# Nanobody variants against a KaiB domain-containing protein

The target is a KaiB domain-containing protein from Agreia.

Target sequence: MTETSTPRSAELTLLVAGESSATRSARATLDTLIGDGLAEASHVRVIDILQQPDYALRYRVYFTPSLIVETSTATTTIVGDLHELDEVRSLLAAA

Starting nanobody, numbered sequentially along the chain: QVQLQESGGGLVQPGGSLRLSCAASGFTFSDAPMSWVRQAPGEGREWVSSIDPDGDQRFYAKSVKGRFTIARDNVKNTLYLLMDSLKSDDTAVYYCAKSAFADLFRYASWGQGTQVTVSS

Predicted complex (target, then binder):
Amino acid sequence: MTETSTPRSAELTLLVAGESSATRSARATLDTLIGDGLAEASHVRVIDILQQPDYALRYRVYFTPSLIVETSTATTTIVGDLHELDEVRSLLAAA
Amino acid sequence: QVQLQESGGGLVQPGGSLRLSCAASGFTFSDAPMSWVRQAPGEGREWVSSIDPDGDQRFYAKSVKGRFTIARDNVKNTLYLLMDSLKSDDTAVYYCAKSAFADLFRYASWGQGTQVTVSS
């Protein structure tokens, strides 16, 4: 039975392919979202598809960095370095 | 060997439209995610749009979302970028690109580019 009375937090999965400036930017944005209270650290994970390639197949991800935002109503993929913080905040606020 | 050839650029007034094409050969096009990347004079390369191998997922930079449409024809091995509502900020050389290691910002191959100029 899905719990319906609990406040919703999005599940965030960041898929990356090794180290890059885009990956560092995306991680910094996630850290800011956690610090601002828009994301909970326990609901955020970062997966390197060079180490765990099954996740690229699972999420049908062909481009990194990709942020997979899962809510009770939708799954949304944002690609890129996530430097546009307002865009990510708007997505999370609507969740 | 991978070959990518862009075409369809030109001079257009603000508010105008263009369709860019990229002819691909030397690899199995229908297996490859593809991207458009642009570079304005004196600027670094800017990601514009990407499309997965079967065309189901399409992604756009914020600066072009709602104005540009990426598409592909896997029978003709051709990638497209339909550009509407063009602005002066869209002036750049546009490249068709094949990504390296699923990295949105790292490309294994790209073409010679096609110039798009938006001016009155």
């Amino acid at each position: 039975m899905t719990e319906t009375s609990t406040p919703r937090s999005a599940e965030l999965t960041l898929l990356v392919a090794g180290e890059s400036s885009a990956t560092r930017s995306a991680r910094a944005t996630l850290d800011t979202l956690i610090g601002d209270g828009l994301a909970e650290a326990s609901h955020v994970r970062v997966i390197d598809i060079l180490q765990q390639p099954d996740y690229a197949l699972r999420y049908r991800v062909y481009f990194t960095p990709s942020l997979i935002v899962e809510t009770s109503t939708a799954t949304t993929t944002i690609v890129g370095d996530l430097h546009e913080l307002d865009e990510v905040r708007s997505l999370l606020a609507a969740a | 060997q991978v070959q990518l050839q862009e075409s369809g650029g030109g001079l257009v007034q603000p508010g105008g439209s263009l369709r860019l094409s990229c002819a691909a050969s030397g690899f199995t096009f229908s297996d490859a995610p593809m991207s458009w990347v642009r570079q304005a004079p004196g600027e670094g390369r800017e990601w514009v749009s990407s499309i997965d191998p079967d065309g189901d997922q399409r992604f756009y930079a914020k600066s072009v979302k709602g104005r540009f449409t990426i598409a592909r024809d896997n029978v003709k091995n051709t990638l497209y970028l339909l550009m509407d509502s063009l602005k002066s900020d869209d002036t750049a050389v546009y490249y068709c690109a094949k990504s390296a290691f699923a990295d949105l910002f790292r490309y294994a191959s790209w073409g010679q580019g096609t110039q798009v100029t938006v001016s009155s």

All structures and outcomes here are a model's predictions of the interface, and none was measured in a laboratory.

## Candidate 1: L104->I

The mutation L104->I, in the binder's CDR3 loop, leaves the prediction about level with the starting design. Like leucine, isoleucine rests against target F63 and V79 and makes a backbone hydrogen bond with target T64. Elsewhere, binder Q57 loses its hydrogen bond to target R60, and binder F105 loses contact with target P65, at no evident cost. Leucine stays.

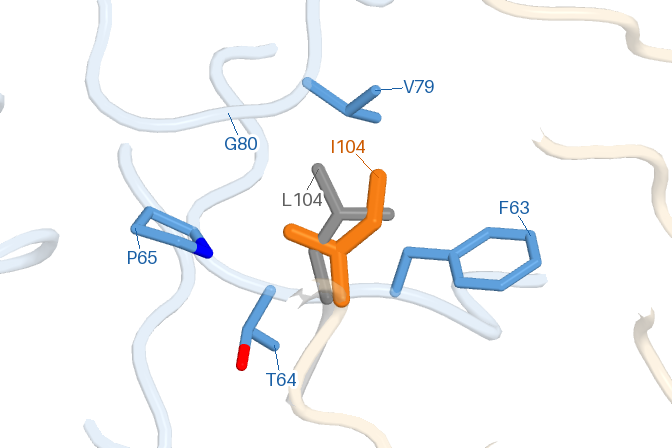
L104->I, with the old side chain gray, the new one orange, and target F63, T64, P65, V79 and G80 blue. Throughout, dashed lines are the polar contacts of just the one model drawn; the text goes by what most predictions agree on, which may be fewer bonds.

## Candidate 2: A102->F

A102->F, also in CDR3, gives a predicted gain. Alanine engages the target only through backbone hydrogen bonds to T64. Phenylalanine keeps these and lays its ring against target I49, V61 and Y62, probably covering a hydrophobic patch that a methyl group cannot reach. The mutation is carried forward.

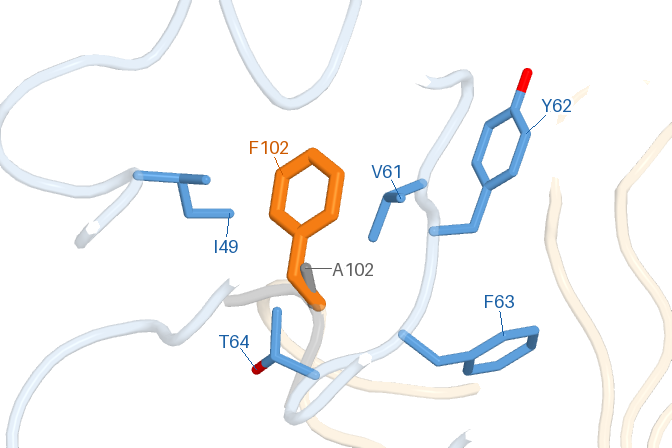
A102->F beside target I49, V61, Y62, F63 and T64.

## Candidate 3: F105->Y

With F105->Y in CDR3, the binder comes out ahead of the best design so far in the prediction. Both rings contact target A22 and G80, but tyrosine also meets target D81 and hydrogen bonds to its backbone. The added hydroxyl likely supplies a polar anchor while preserving the ring's fit. Y105 joins F102 in the design.

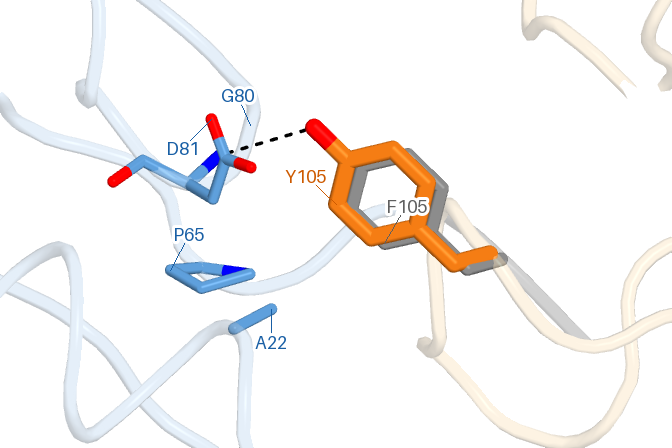
F105->Y with target A22, P65, G80 and D81.

## Candidate 4: D52->M

In CDR2, D52->M brings a large predicted loss. Aspartate lies against target Y62, whereas the methionine variant cannot be placed reliably on the target. A hydrophobic residue might seem a natural partner for tyrosine, but the short, charged side chain may be needed to shape this binder loop. D52 is kept.

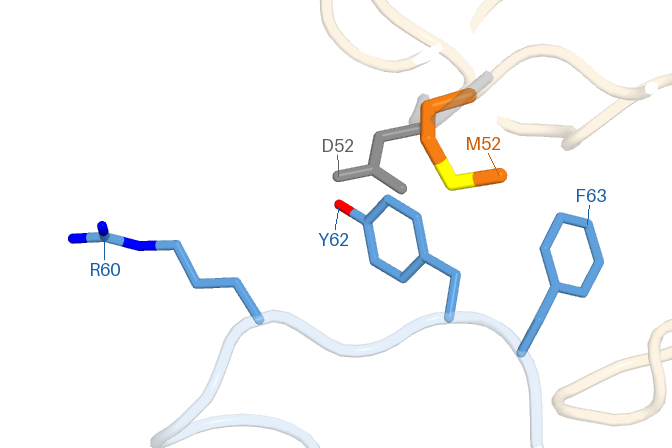
D52->M near target R60, Y62 and F63.

## Candidate 5: S35->T

The CDR1 mutation S35->T makes no appreciable difference to the prediction. Serine only grazes target F63, and threonine does the same. The extra methyl group appears to be tolerated without finding anything useful to do, so serine remains.

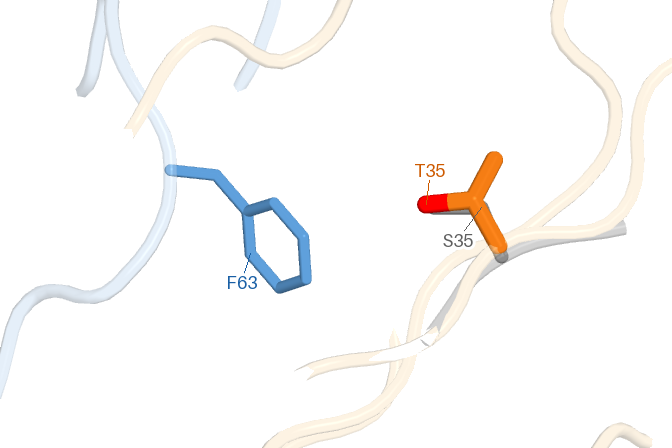
S35->T next to target F63.

## Candidate 6: F102->G

F102->G puts the binder behind the best design so far in the prediction. Glycine keeps a main-chain hydrogen bond between CDR3 and target T64, but the ring's contacts with target I49, V61 and Y62 disappear. This supports the inference from the alanine comparison that the side chain contributes something the backbone cannot. F102 stays.

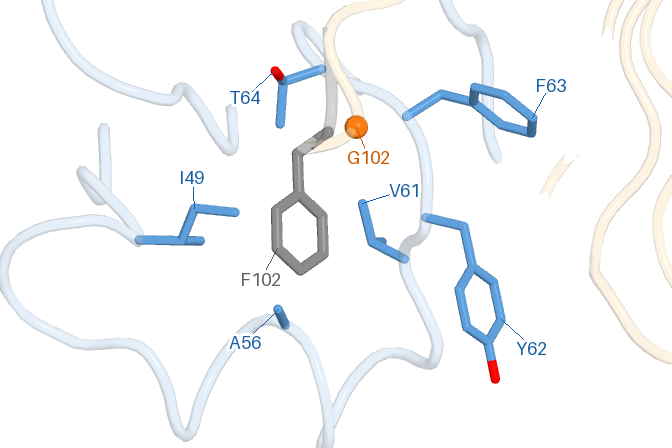
F102->G among target I49, A56, V61, Y62, F63 and T64.

## Candidate 7: Y105->T

The predicted effect of Y105->T in CDR3 is strongly negative. Tyrosine contacts target A22, G80 and D81, while threonine leaves the model unsure where the binder sits. Threonine also has a hydroxyl, but is probably too short to deliver it to the target's D81 backbone or to replace the ring's surface. Y105 is retained.

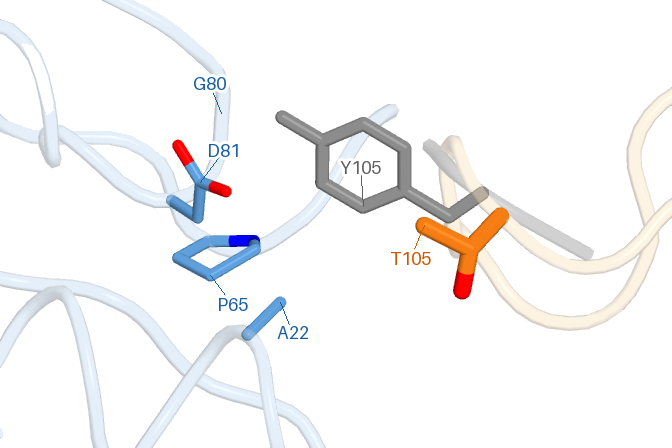
Y105->T laid onto the earlier design's pose, with target A22, P65, G80 and D81.

## Candidate 8: F59->D

F59->D, in the binder's CDR2, comes out far behind in the prediction. Phenylalanine spans target F63, T77 and V79, and no dependable arrangement of the complex emerges with aspartate. A small, charged group is likely a poor match for this mostly nonpolar surface, where it would shed water without gaining an opposite charge. The binder keeps F59.

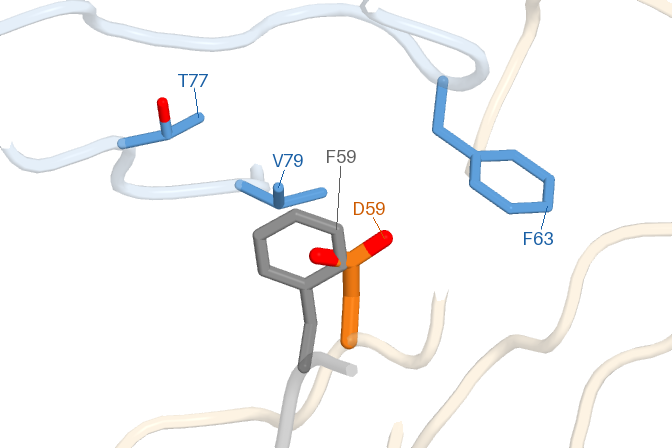
F59->D facing target F63, T77 and V79.

## Candidate 9: L104->Y

Back in CDR3, L104->Y produces a large predicted loss. Leucine fits against target F63 and V79, but the tyrosine variant has no well-defined position on the target. Since isoleucine is tolerated, the trouble may be the ring's bulk, its polar hydroxyl, or both. The mutation is dropped.

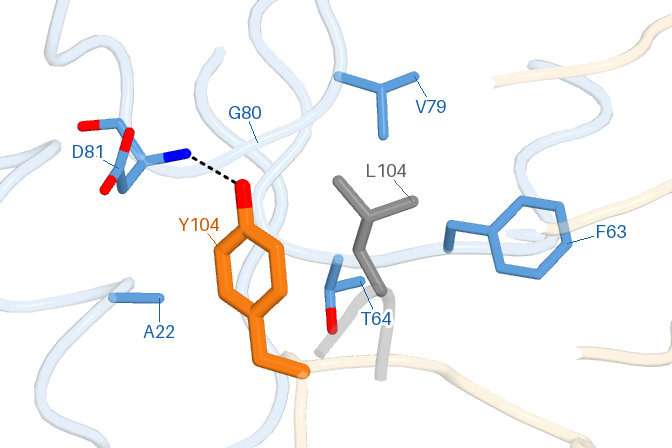
L104->Y with target A22, F63, T64, V79, G80 and D81.

## Candidate 10: D52->L

D52->L in CDR2 falls far behind the best design so far in the prediction. The modelled complex is too uncertain to show what replaces aspartate's contact with target Y62. Branched leucine fares as poorly as flexible methionine, which suggests that the position depends on aspartate's polarity or compactness. D52 remains.

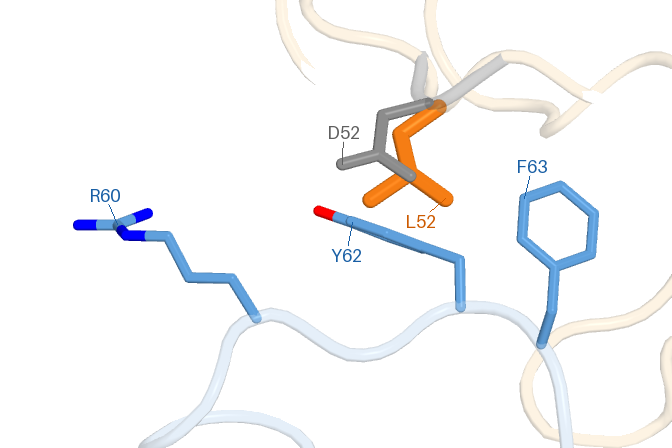
D52->L laid onto the earlier design's pose, near target R60, Y62 and F63.

## Candidate 11: L104->S

For L104->S in CDR3, the predicted effect is strongly negative. The model no longer settles on a binding arrangement, so serine's contacts cannot be read. Its backbone could in principle still pair with target T64, but its small, polar side chain probably cannot cover target F63 and V79 as leucine does. L104 is kept.

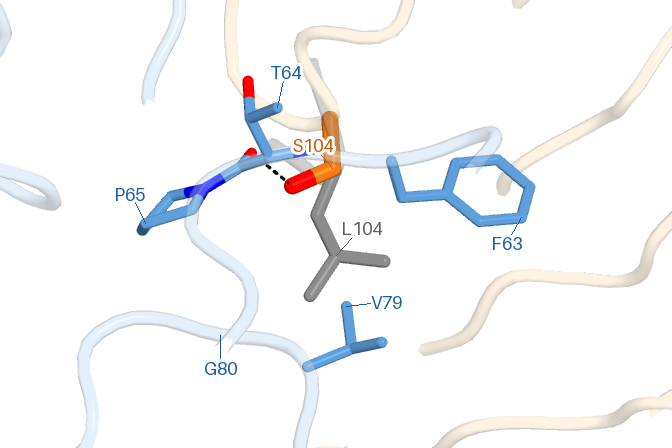
L104->S beside target F63, T64, P65, V79 and G80.

## Candidate 12: L104->F

L104->F gives a predicted loss. Phenylalanine keeps leucine's contacts with target F63, V79 and T64 and also reaches G80. Its neighbours change too: binder S99 meets target F63, binder F101 meets target Y62, and binder F102 switches its backbone pairing from target T64 to Y62. The larger ring may push CDR3 into a less favorable position, so added contacts need not mean a better interface. Leucine stays.

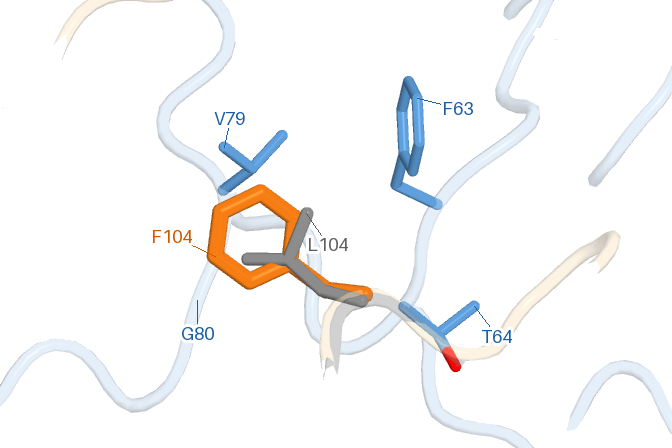
L104->F with target F63, T64, V79 and G80.

## Candidate 13: P33->V

In CDR1, P33->V comes out far behind in the prediction. Proline sits against the rings of target Y62 and F63, whereas valine leaves the binder's placement uncertain. The two residues are similar in size, so proline's ring shape or its restraint on the backbone is probably what matters. P33 is retained.

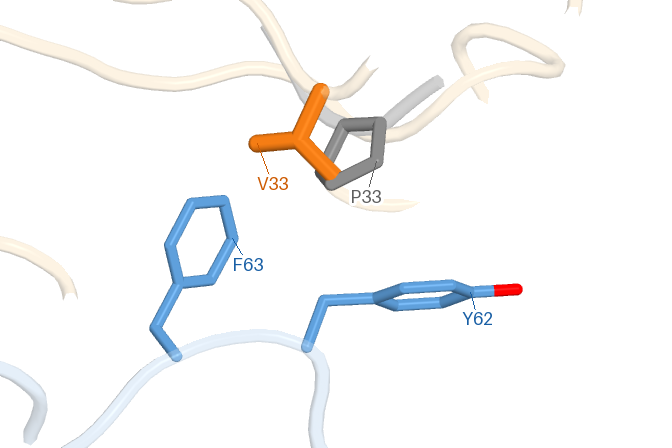
P33->V next to target Y62 and F63.

## Candidate 14: F102->Y

The predicted effect of F102->Y in CDR3 is roughly neutral. Tyrosine preserves the contacts with target I49 and Y62 and the hydrogen bonds to T64, though it loses the contact with V61. Unlike the hydroxyl at binder position 105, this one brings no new hydrogen bond to the target. Either ring seems to serve, and phenylalanine stays.

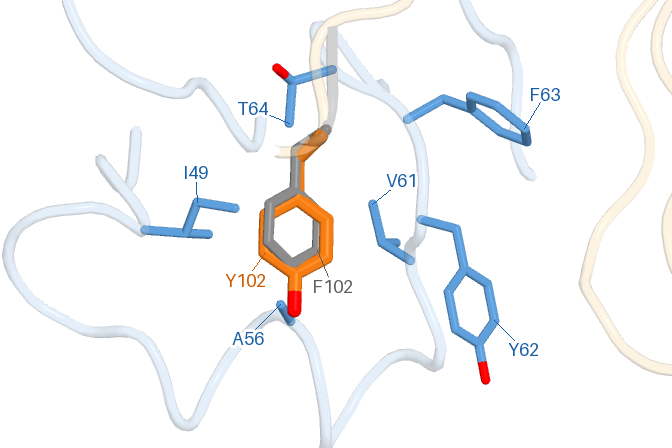
F102->Y among target I49, A56, V61, Y62, F63 and T64.

## Candidate 15: F59->Y

F59->Y in CDR2 comes out about even with the best design so far in the prediction. Tyrosine covers the same target residues, F63, T77 and V79, while nearby binder Q57 loses its hydrogen bond to the backbone of target R60. Set beside the aspartate result, this suggests that the aromatic surface is the useful feature. F59 is kept.

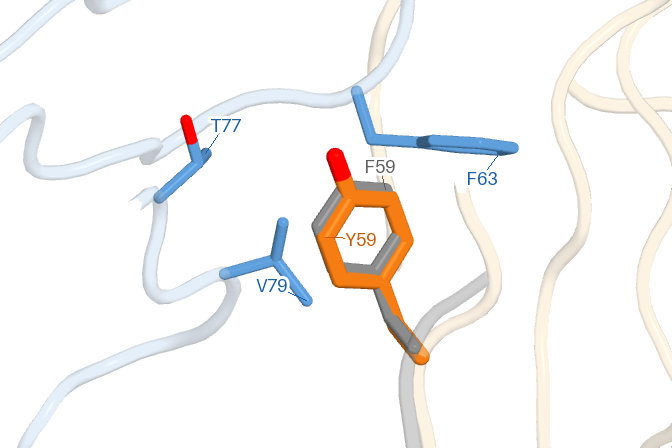
F59->Y facing target F63, T77 and V79.

## Candidate 16: F101->G

F101->G in CDR3 yields a predicted gain. Phenylalanine touches target L50, whereas glycine has no consistent contact with the target. Next door, binder F102 now rests against target T64, losing a hydrogen bond to it but keeping their backbone pairing. These contacts do not readily explain the gain; glycine may let the loop bend with less strain. G101 is carried forward with F102 and Y105.

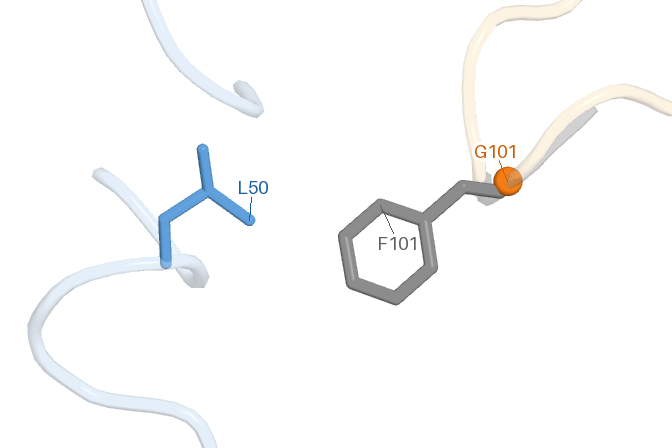
F101->G near target L50.

## Candidate 17: F102->G

Made with G101 in place, F102->G causes a large predicted loss. In this design the ring contacts target I49, A56, Y62 and T64, and glycine retains only the backbone hydrogen bond with T64. The penalty is heavier than in candidate 6, perhaps because consecutive glycines leave CDR3 too flexible. A mutation's cost can thus depend on its neighbours. F102 remains.

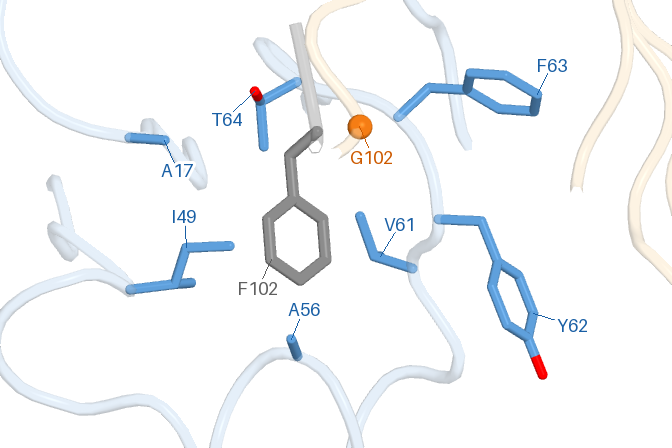
F102->G with target A17, I49, A56, V61, Y62, F63 and T64.

## Candidate 18: P33->L

P33->L in CDR1 has a strongly negative predicted effect. Leucine touches target Y62 and F63 just as proline does, so the contacts alone do not account for the result. As with valine, a hydrophobic side chain seems unable to stand in for proline's compact, rigid ring. Proline stays.

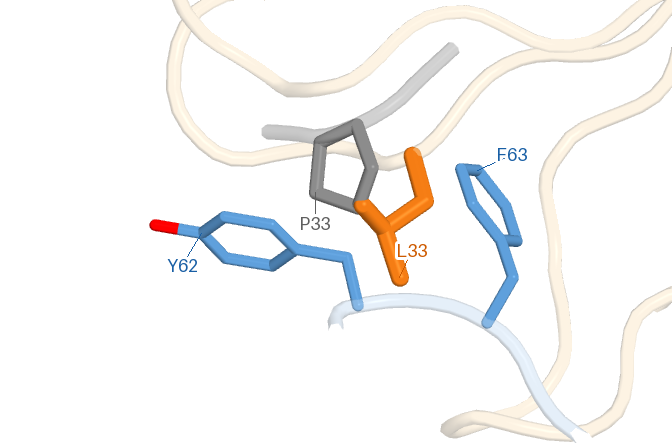
P33->L beside target Y62 and F63.

## Candidate 19: P33->V

P33->V, now in the design carrying G101, lands far behind in the prediction. Where proline gives defined contacts with target Y62 and F63, valine again gives no trustworthy picture of the complex. The change in CDR3 apparently does not relieve the need for proline in CDR1, and P33 is kept.

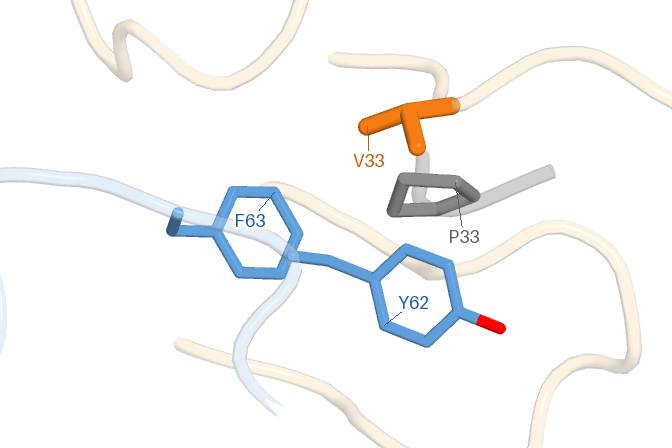
P33->V with target Y62 and F63.

## The resulting design

The best design overall is candidate 16, which combines F101->G, A102->F and F105->Y. It comes out far ahead of the starting nanobody in the prediction, and its interface is modelled with confidence.

Its sequence: QVQLQESGGGLVQPGGSLRLSCAASGFTFSDAPMSWVRQAPGEGREWVSSIDPDGDQRFYAKSVKGRFTIARDNVKNTLYLLMDSLKSDDTAVYYCAKSAGFDLYRYASWGQGTQVTVSS

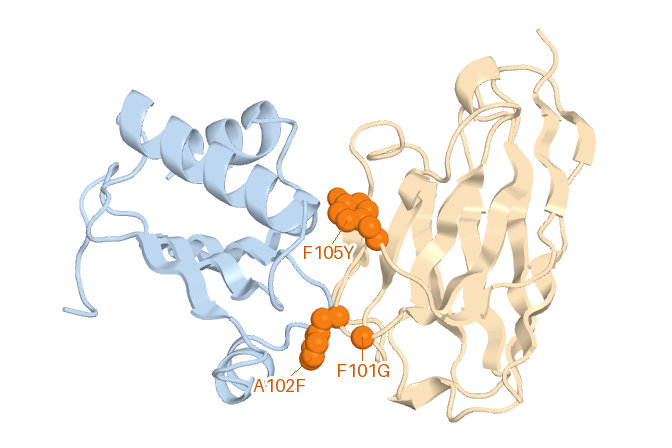
The whole final complex, with the target pale blue, the binder pale orange and the side chains that differ from the start as orange spheres.

## What this target wants from a binder

The predictions favor a binder that surrounds target Y62 and F63, pairs its CDR3 backbone with target T64, and covers the surface around target V79. In CDR3, they favor an aromatic ring at 102, either phenylalanine or tyrosine, and a medium-sized aliphatic residue at 104, either leucine or isoleucine. Tyrosine does best at 105, where it hydrogen bonds to the backbone of target D81, and glycine is preferred to phenylalanine at 101.

Elsewhere on the binder, they favor proline at 33, aspartate at 52, and phenylalanine or tyrosine at 59. The modelled interface also has salt bridges from binder D54 and D56 to target R60, binder K62 to target E84, and binder K65 to target E87, although no candidate tests their importance.

The changes to avoid, by these predictions, are removing the ring at 102 or 105, putting an aromatic or small polar residue at 104, placing aspartate at 59, and exchanging binder P33 or D52 for an ordinary hydrophobic side chain.